# Side-chain choices in a nanobody against a LytTR family regulator

The target is a LytTR family transcriptional regulator from Alcanivoracaceae, or possibly one domain of it: MPSLTVRQDGPLTLVELPDGIDVDPAVQWRIYRQRLALFHMHGERRQHVIYRGNIGSLDMRAARFACGNDFARITAHKVIVLESALNRTFAHMMLTLNKPAFTVSTALSLEQARTRLLSELPPDAGNSPLAASVKGR

The starting binder is a 119-residue nanobody: EVQLVESGGGLVQPGGSLTLSCAASGSGIIVFRMAWYRQAPGKKRELVAGITLGGSTYYMDSVKGRFTISRDNAKNSVYLQMNSLRAEDTAVYYCAAAIFRAGNARIYWGQGTLVTVSS

Folding the sequences together gives this model.
């Protein structure tokens, strides 16, 4: 069964949400804790992260947290994959009502999101052993 | 309790017309986006047309010029006028809506209404 996963995908972070998940504050804290762990594991550089999955609901407290300072400290650029028109509504509501201190954009597919974020990084950043073990951070 | 109720499906000959209706009901709701999806046997559910609270519309390419989506915000209702129907339009049509209530936004789905286009 698909589950909520947060993982490193080369130089990118990938958050996969189970189809129909109810995104409440507890779910957002689970995502934050896992993203924070990866942030510390991978040199404490703010993440280029992809979110994908068709969610079933969005609690407004969870939306505010997602755009808040905790996520801002670890996020360089968040891309939301809009796999349905109804998820476009969730993204629009979140961003209109909350103004995150990091770049948020949307993409039509996982591949489009990957291409966009990888183009923002140096060509070898994701394949470098240094990206996985940054000292002094 | 929030409910979406569809109506208007049926059997029609090619070239004919049908109007689908969907009403959202519930206390204290704000209906942001309403849409029609369809699913033919053995195929994935696909977005046919959508309309935002402000009236902006979307149509899949194969229905442009033939289908018109509209909404009545006072009744929390959405309509799909389907003209020049073709056999390929045969499917179960589902109303879907993004509805805000009690601090939570959620997607609701109707039970579906069958449209059959056959000679």
């Amino acid at each position: 069964m698909p589950s909520l996963t947060v993982r490193q995908d080369g130089p990118l972070t990938l958050v996969e949400l189970p189809d129909g998940i109810d995104v409440d504050p507890a779910v957002q804290w689970r995502i934050y804790r896992q993203r924070l762990a990866l942030f510390h594991m991978h040199g404490e550089r703010r993440q280029h992260v992809i979110y994908r999955g068709n969610i079933g609901s969005l609690d407004m407290r969870a939306a505010r947290f997602a755009c808040g300072n905790d996520f801002a400290r670890i996020t360089a650029h968040k891309v939301i994959v809009l796999e349905s028109a109804l998820n476009r509504t969730f993204a629009h509501m979140m961003l209109t009502l909350n103004k995150p201190a990091f770049t948020v954009s949307t993409a039509l597919s996982l591949e489009q999101a990957r291409t966009r974020l990888l183009s923002e990084l140096p060509p070898d950043a994701g394949n470098s052993p240094l990206a996985a073990s940054v000292k002094g951070r | 309790e929030v409910q979406l109720v569809e109506s208007g499906g049926g059997l029609v000959q090619p070239g004919g017309s049908l109007t689908l209706s969907c009403a959202a009901s519930g206390s204290g709701i704000i209906v942001f986006r309403m849409a029609w999806y369809r699913q033919a046997p053995g195929k994935k559910r696909e977005l046919v047309a959508g309309i935002t609270l402000g009236g902006s519309t979307y149509y899949m390419d194969s229905v442009k010029g033939r289908f018109t989506i509209s909404r009545d915000n006072a009744k929390n209702s959405v309509y799909l006028q389907m003209n020049s129907l073709r056999a390929e339009d045969t499917a179960v049509y589902y109303c879907a809506a993004a509805i805000f209530r009690a601090g939570n936004a959620r997607i609701y789905w109707g039970q579906g209404t069958l449209v059959t286009v056959s000679s």

Residues are numbered sequentially along each chain, without an antibody numbering scheme. The site on the target combines a largely hydrophobic helical face (Ala85, Leu86, Thr89, Phe90 and Met93) with a stretch from Gly56 to Met60 that includes a short strand. Its charged residues include Asp22, Asp59 and Arg88.

In the starting design, the binder's CDR3 loop runs along that strand, with its Gly103, Ala105 and Ile107 forming backbone hydrogen bonds to target Met60, Leu58 and Gly56, respectively. Side chains from CDR1, CDR3 and the framework rest on the helix.

None of these binders has been made or tested, so every structure and binding effect here is a prediction. Each step puts a mutation into the best design so far, called the baseline.

Step 1. Engineered into the starting design, the R106Y mutation is predicted to loosen binding. Arg106, in the binder's CDR3, forms a salt bridge with target Asp22 and lies against target Ser57. The variant cannot be placed reliably on the target, so its contacts are unknown, but a neutral tyrosine could not keep the charge pair. Arg106 stays.

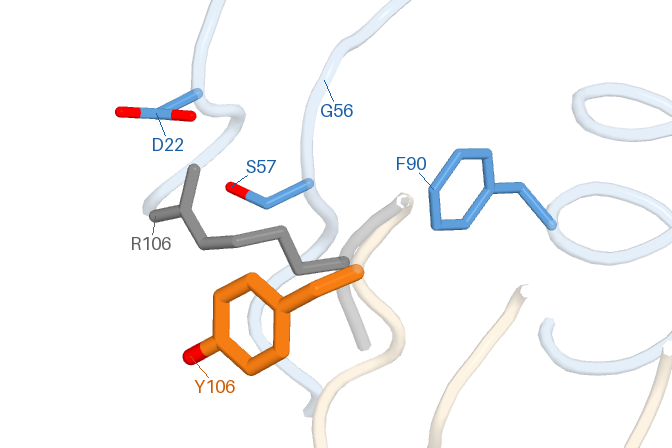
R106Y laid onto the earlier design's pose, with the old side chain in gray, the new one in orange, and target Asp22, Gly56, Ser57 and Phe90 in blue. Dashes in these pictures mark polar contacts in a single prediction; the description keeps to bonds found in a majority of the models.

Step 2. Carrying F100P, the binder is expected to bind worse than the baseline. Phe100 in CDR3 rests against target Met60, and the proline variant yields no trustworthy model of the complex. Proline both removes the aromatic ring and restricts the backbone, and either could be the cause. Phe100 is kept.

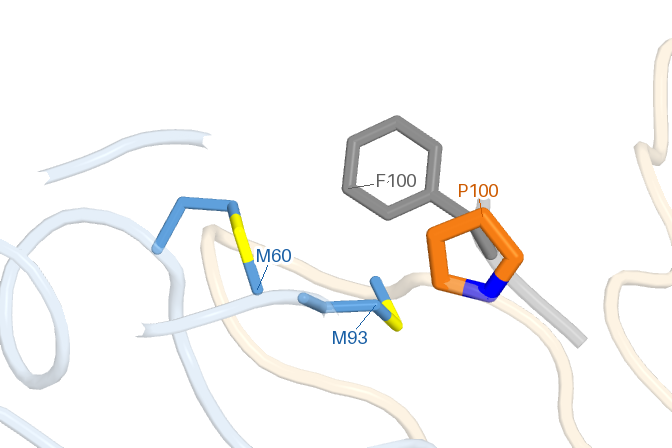
F100P laid onto the earlier design's pose, with target Met60 and Met93.

Step 3. Taken alone, the R33Y variant may well bind less tightly than the baseline, according to the prediction. Arg33 in CDR1 touches Ala85 on the target helix. With tyrosine there, the binder's placement is uncertain, which leaves no contacts to explain the drop. The baseline is unchanged.

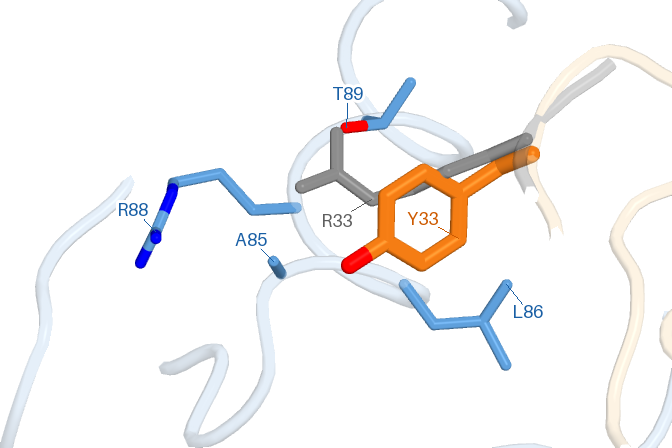
R33Y with target Ala85, Leu86, Arg88 and Thr89.

Step 4. For the R33K variant, we'd expect binding to be weaker than the baseline's. Again there is no dependable model to show what becomes of the contact with target Ala85. Lysine keeps the positive charge, which suggests that charge alone is not what arginine contributes here. Arg33 stays.

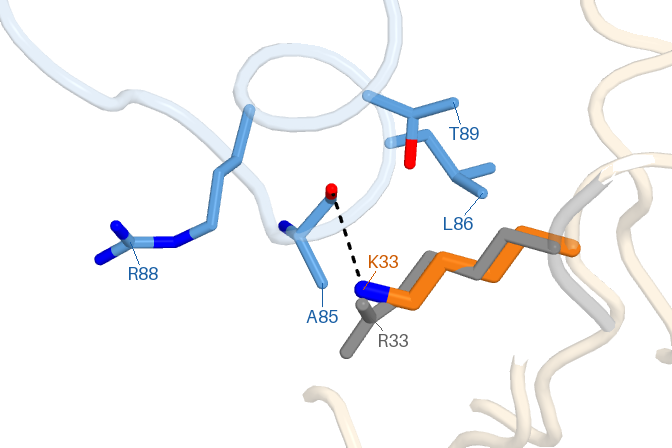
R33K with target Ala85, Leu86, Arg88 and Thr89.

Step 5. Built into the baseline, the N104R mutation tightens predicted binding. Asn104 in CDR3 hydrogen bonds to the backbone of target Asp59. Arginine instead forms a salt bridge with that aspartate's side chain, hydrogen bonds to target Ser57 and lies against both. Its length and charged tip seem well suited to two side chains on the same face of the strand. N104R joins the baseline.

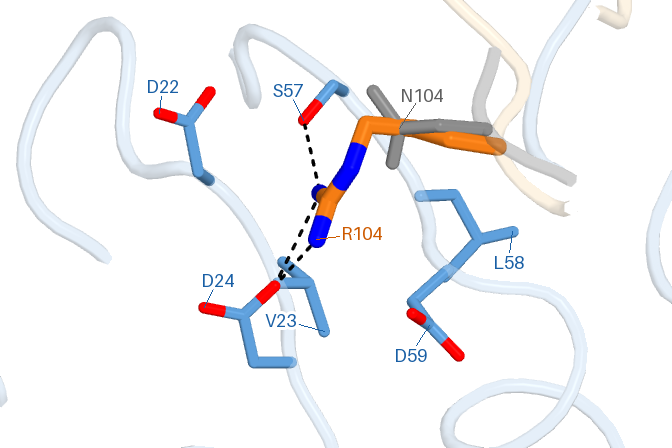
N104R with target Ser57, Leu58, Asp59 and the loop from Asp22 to Asp24.

Step 6. Carrying A98V, the binder is predicted to bind far better than the baseline. Ala98 in CDR3 reaches only target Thr89, while valine also meets target Leu86 and Phe90. The backbone hydrogen bond from binder Ile107 to target Gly56, seen in the starting design, is regained as well. Valine's two extra methyl groups probably fill a hydrophobic gap against the helix. A98V is carried forward.

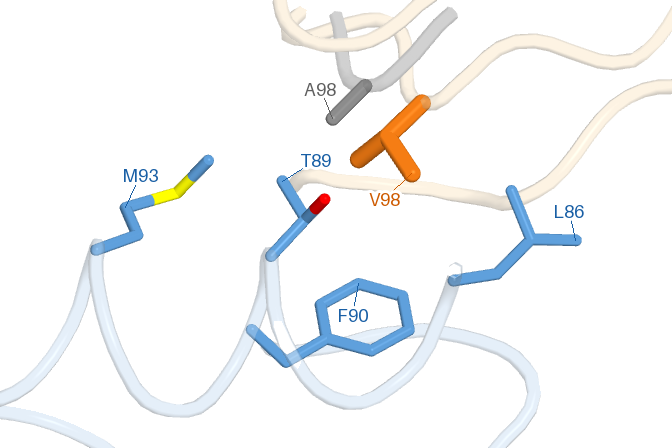
A98V with target Leu86, Thr89, Phe90 and Met93.

Step 7. On its own, the V98L variant is computed to bind far less tightly than the baseline. Leucine keeps target Thr89 and Phe90 but trades Leu86 for Met93. Binder Tyr37 and Ala96 also lose target Leu86, and binder Arg33 loses a hydrogen bond to target Thr89. New contacts appear from binder Tyr37 to target Ala85 and from binder Ile107 to target Thr89. The longer side chain seems to shift how the binder sits on the helix. Val98 stays.

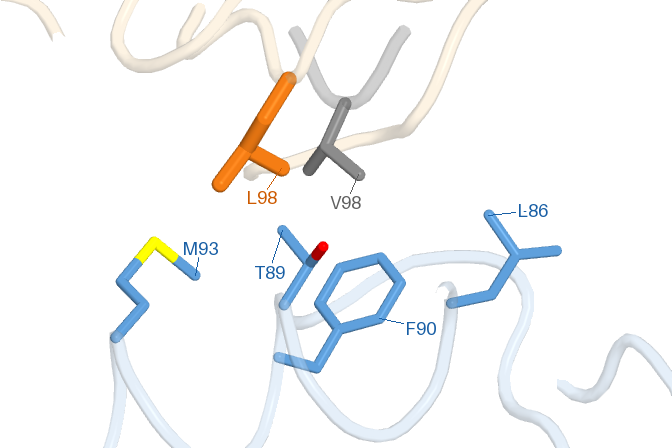
V98L with target Leu86, Thr89, Phe90 and Met93.

Step 8. For the R106H variant, we'd expect weaker binding than the baseline's. Histidine still touches target Ser57, but the salt bridge to target Asp22 is gone. Histidine is shorter than arginine and mostly neutral, so this result and the tyrosine one both point to the value of that charge pair. Arg106 is retained.

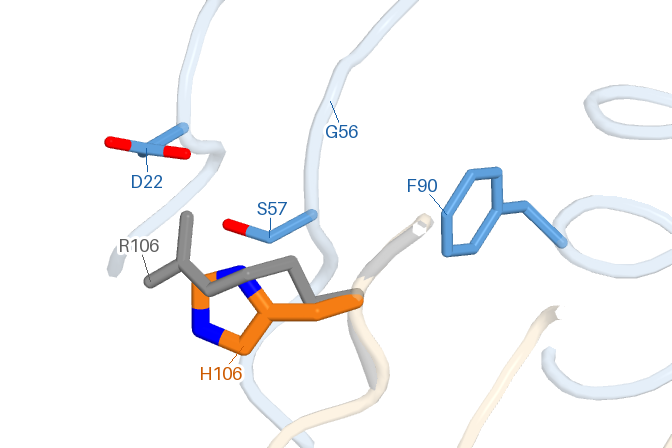
R106H with target Asp22, Gly56, Ser57 and Phe90.

Step 9. Engineered into the baseline, the Y58E mutation is predicted to tighten binding. Tyr58, in the binder's CDR2, has no consistent contact with the target, whereas glutamate forms a salt bridge with target Arg88. The gain likely comes from giving that positive charge on the helix a partner. Y58E enters the baseline.

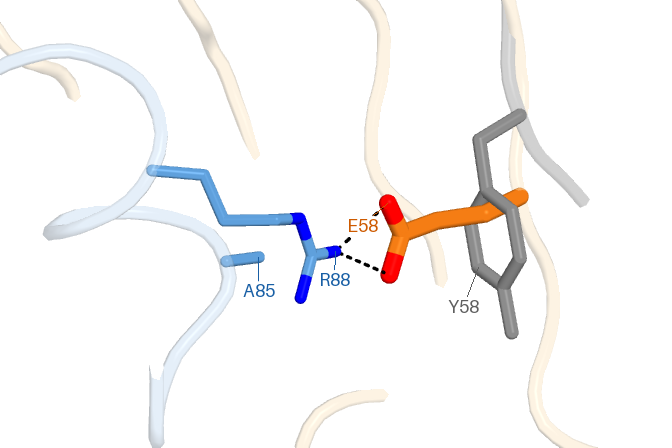
Y58E with target Ala85 and Arg88.

Step 10. With F100L, the binder is expected to bind worse than the baseline. Its Phe100 now touches both target Met60 and Met93, and leucine holds on to Met93 only. Aromatic rings pack well against methionine, and the broad ring appears to span the two in a way that leucine cannot. Phe100 stays.

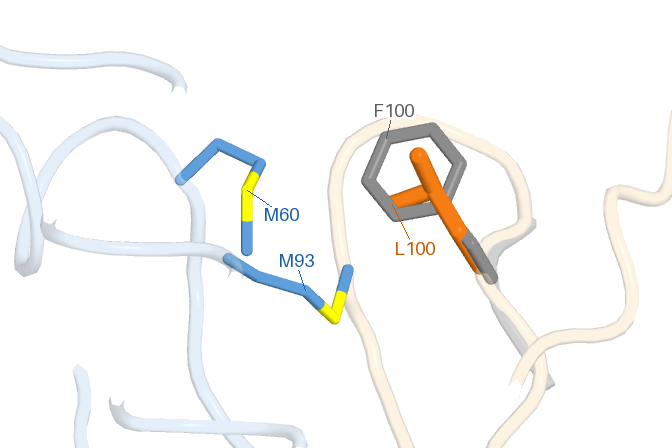
F100L with target Met60 and Met93.

Step 11. Made on the current baseline, the R33Y variant may well bind about as tightly, by prediction. Here binder Arg33 lies against target Ala85 and Leu86 and hydrogen bonds to the Ala85 backbone and to Thr89, but it also sits near the like charge of target Arg88. Tyrosine contacts the same Ala85, Leu86 and Thr89 without the hydrogen bonds, and binder Phe32 loses touch with target Thr89. Ring packing and relief from repulsion may offset those losses. The same mutation fares worse in step 3, so context seems to matter, though no single intervening mutation can be credited. The baseline keeps Arg33.

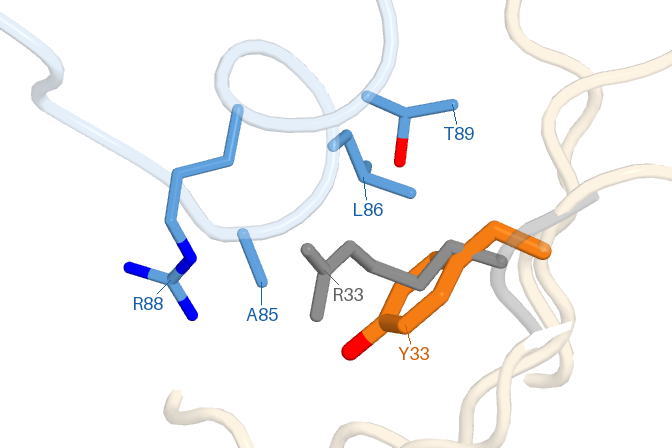
R33Y with target Ala85, Leu86, Arg88 and Thr89.

Step 12. For the A96I variant, we'd expect binding to fall below the baseline's. At this position at the base of CDR3, both alanine and isoleucine touch target Leu86. The larger residue gains no new partner, while binder Trp109 loses target Leu86 and binder Phe32 loses target Thr89. The added bulk probably disturbs the surrounding fit. Ala96 remains.

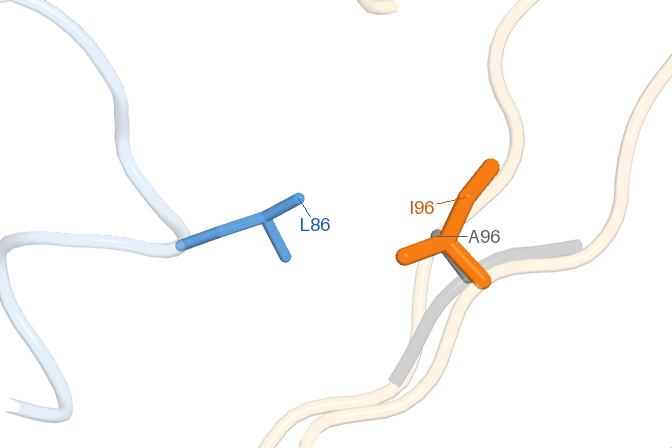
A96I with target Leu86.

Step 13. Introduced into the baseline, the V98I mutation greatly loosens predicted binding. Isoleucine keeps target Leu86 and Phe90 but loses Thr89. Binder Phe32 also loses target Thr89, and binder Ala96 loses target Leu86. Binder Arg33 gains packing against target Thr89 but gives up its hydrogen bond to the target's Ala85 backbone. Isoleucine is branched like valine and only one carbon larger, so, taken with the leucine result, this suggests a strict size limit. Val98 stays.

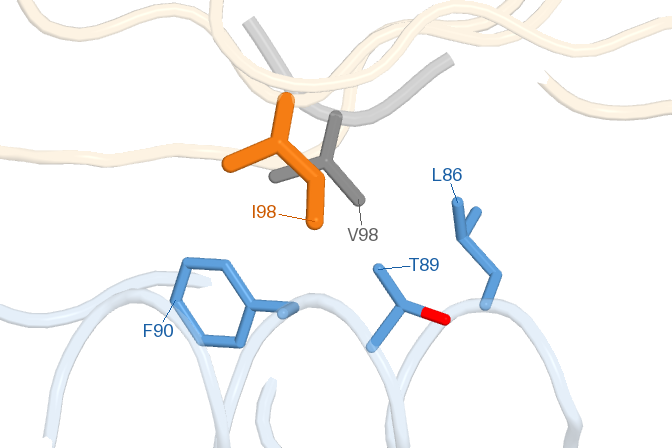
V98I with target Leu86, Thr89 and Phe90.

Step 14. Carrying G103W, the binder is predicted to bind much like the baseline. This CDR3 position keeps its backbone hydrogen bond with target Met60, and tryptophan adds packing against the same residue. The extra contact brings no clear benefit, which suggests that the backbone does the useful work here. Gly103 is kept.

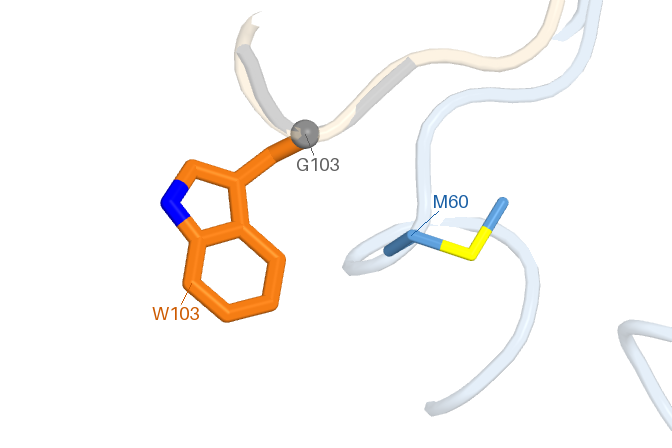
G103W with target Met60.

Step 15. Taken alone, the R104K variant is expected to bind far less tightly than the baseline. Lysine still touches target Ser57 but loses the hydrogen bond to it, along with the salt bridge and packing with target Asp59. Binder Arg33 also exchanges its hydrogen bonds to target Ala85 and Thr89 for simple packing against Thr89. Arginine's broad guanidinium group can engage two partners at once, which lysine's single amine apparently cannot do here. Arg104 stays.

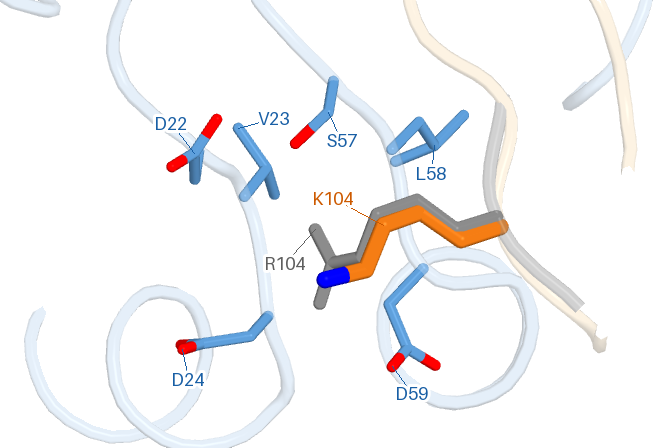
R104K with target Ser57, Leu58, Asp59 and the loop from Asp22 to Asp24.

The top-ranked design of the series carries Y58E, A98V and N104R, and is predicted to bind far better than the start: EVQLVESGGGLVQPGGSLTLSCAASGSGIIVFRMAWYRQAPGKKRELVAGITLGGSTEYMDSVKGRFTISRDNAKNSVYLQMNSLRAEDTAVYYCAAVIFRAGRARIYWGQGTLVTVSS

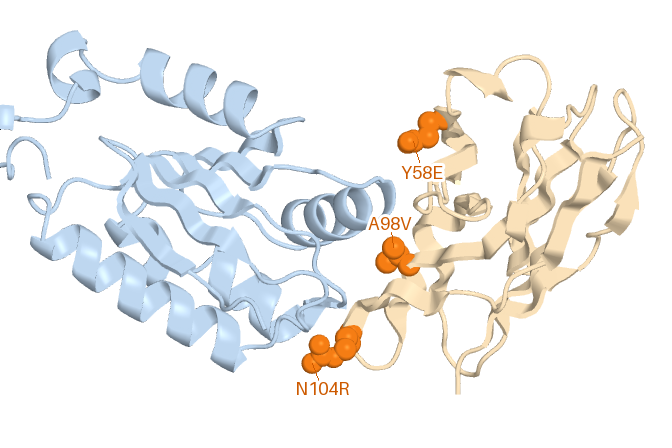
The whole final complex, with the target in pale blue, the binder in pale orange and the side chains that differ from the start as orange spheres.

Against this target's helix, the predictions favor closely fitted hydrophobic side chains. Binder position 98 is especially sensitive: valine meets target Leu86, Thr89 and Phe90, while alanine seems too small and leucine and isoleucine too large. Alanine is preferred to isoleucine at binder position 96, and phenylalanine at 100 spans target Met60 and Met93. Binder Phe32, Tyr37, Ala105, Ile107 and Trp109 complete this surface in the confidently modelled final complex, though no step varies them.

Along the strand and around the hydrophobic patch, the favored design keeps the backbone pairing of binder residues 103, 105 and 107 and matches the target's charges. Binder Arg104 pairs with target Asp59, binder Arg106 with target Asp22, and binder Glu58 with target Arg88. In that design, tyrosine at binder position 33 or tryptophan at 103 is tolerated without clear gain. The binder changes the predictions advise against are extra bulk at 96 or 98, proline or leucine at 100, an uncharged ring at 106, and lysine as a stand-in for arginine at 33 or 104.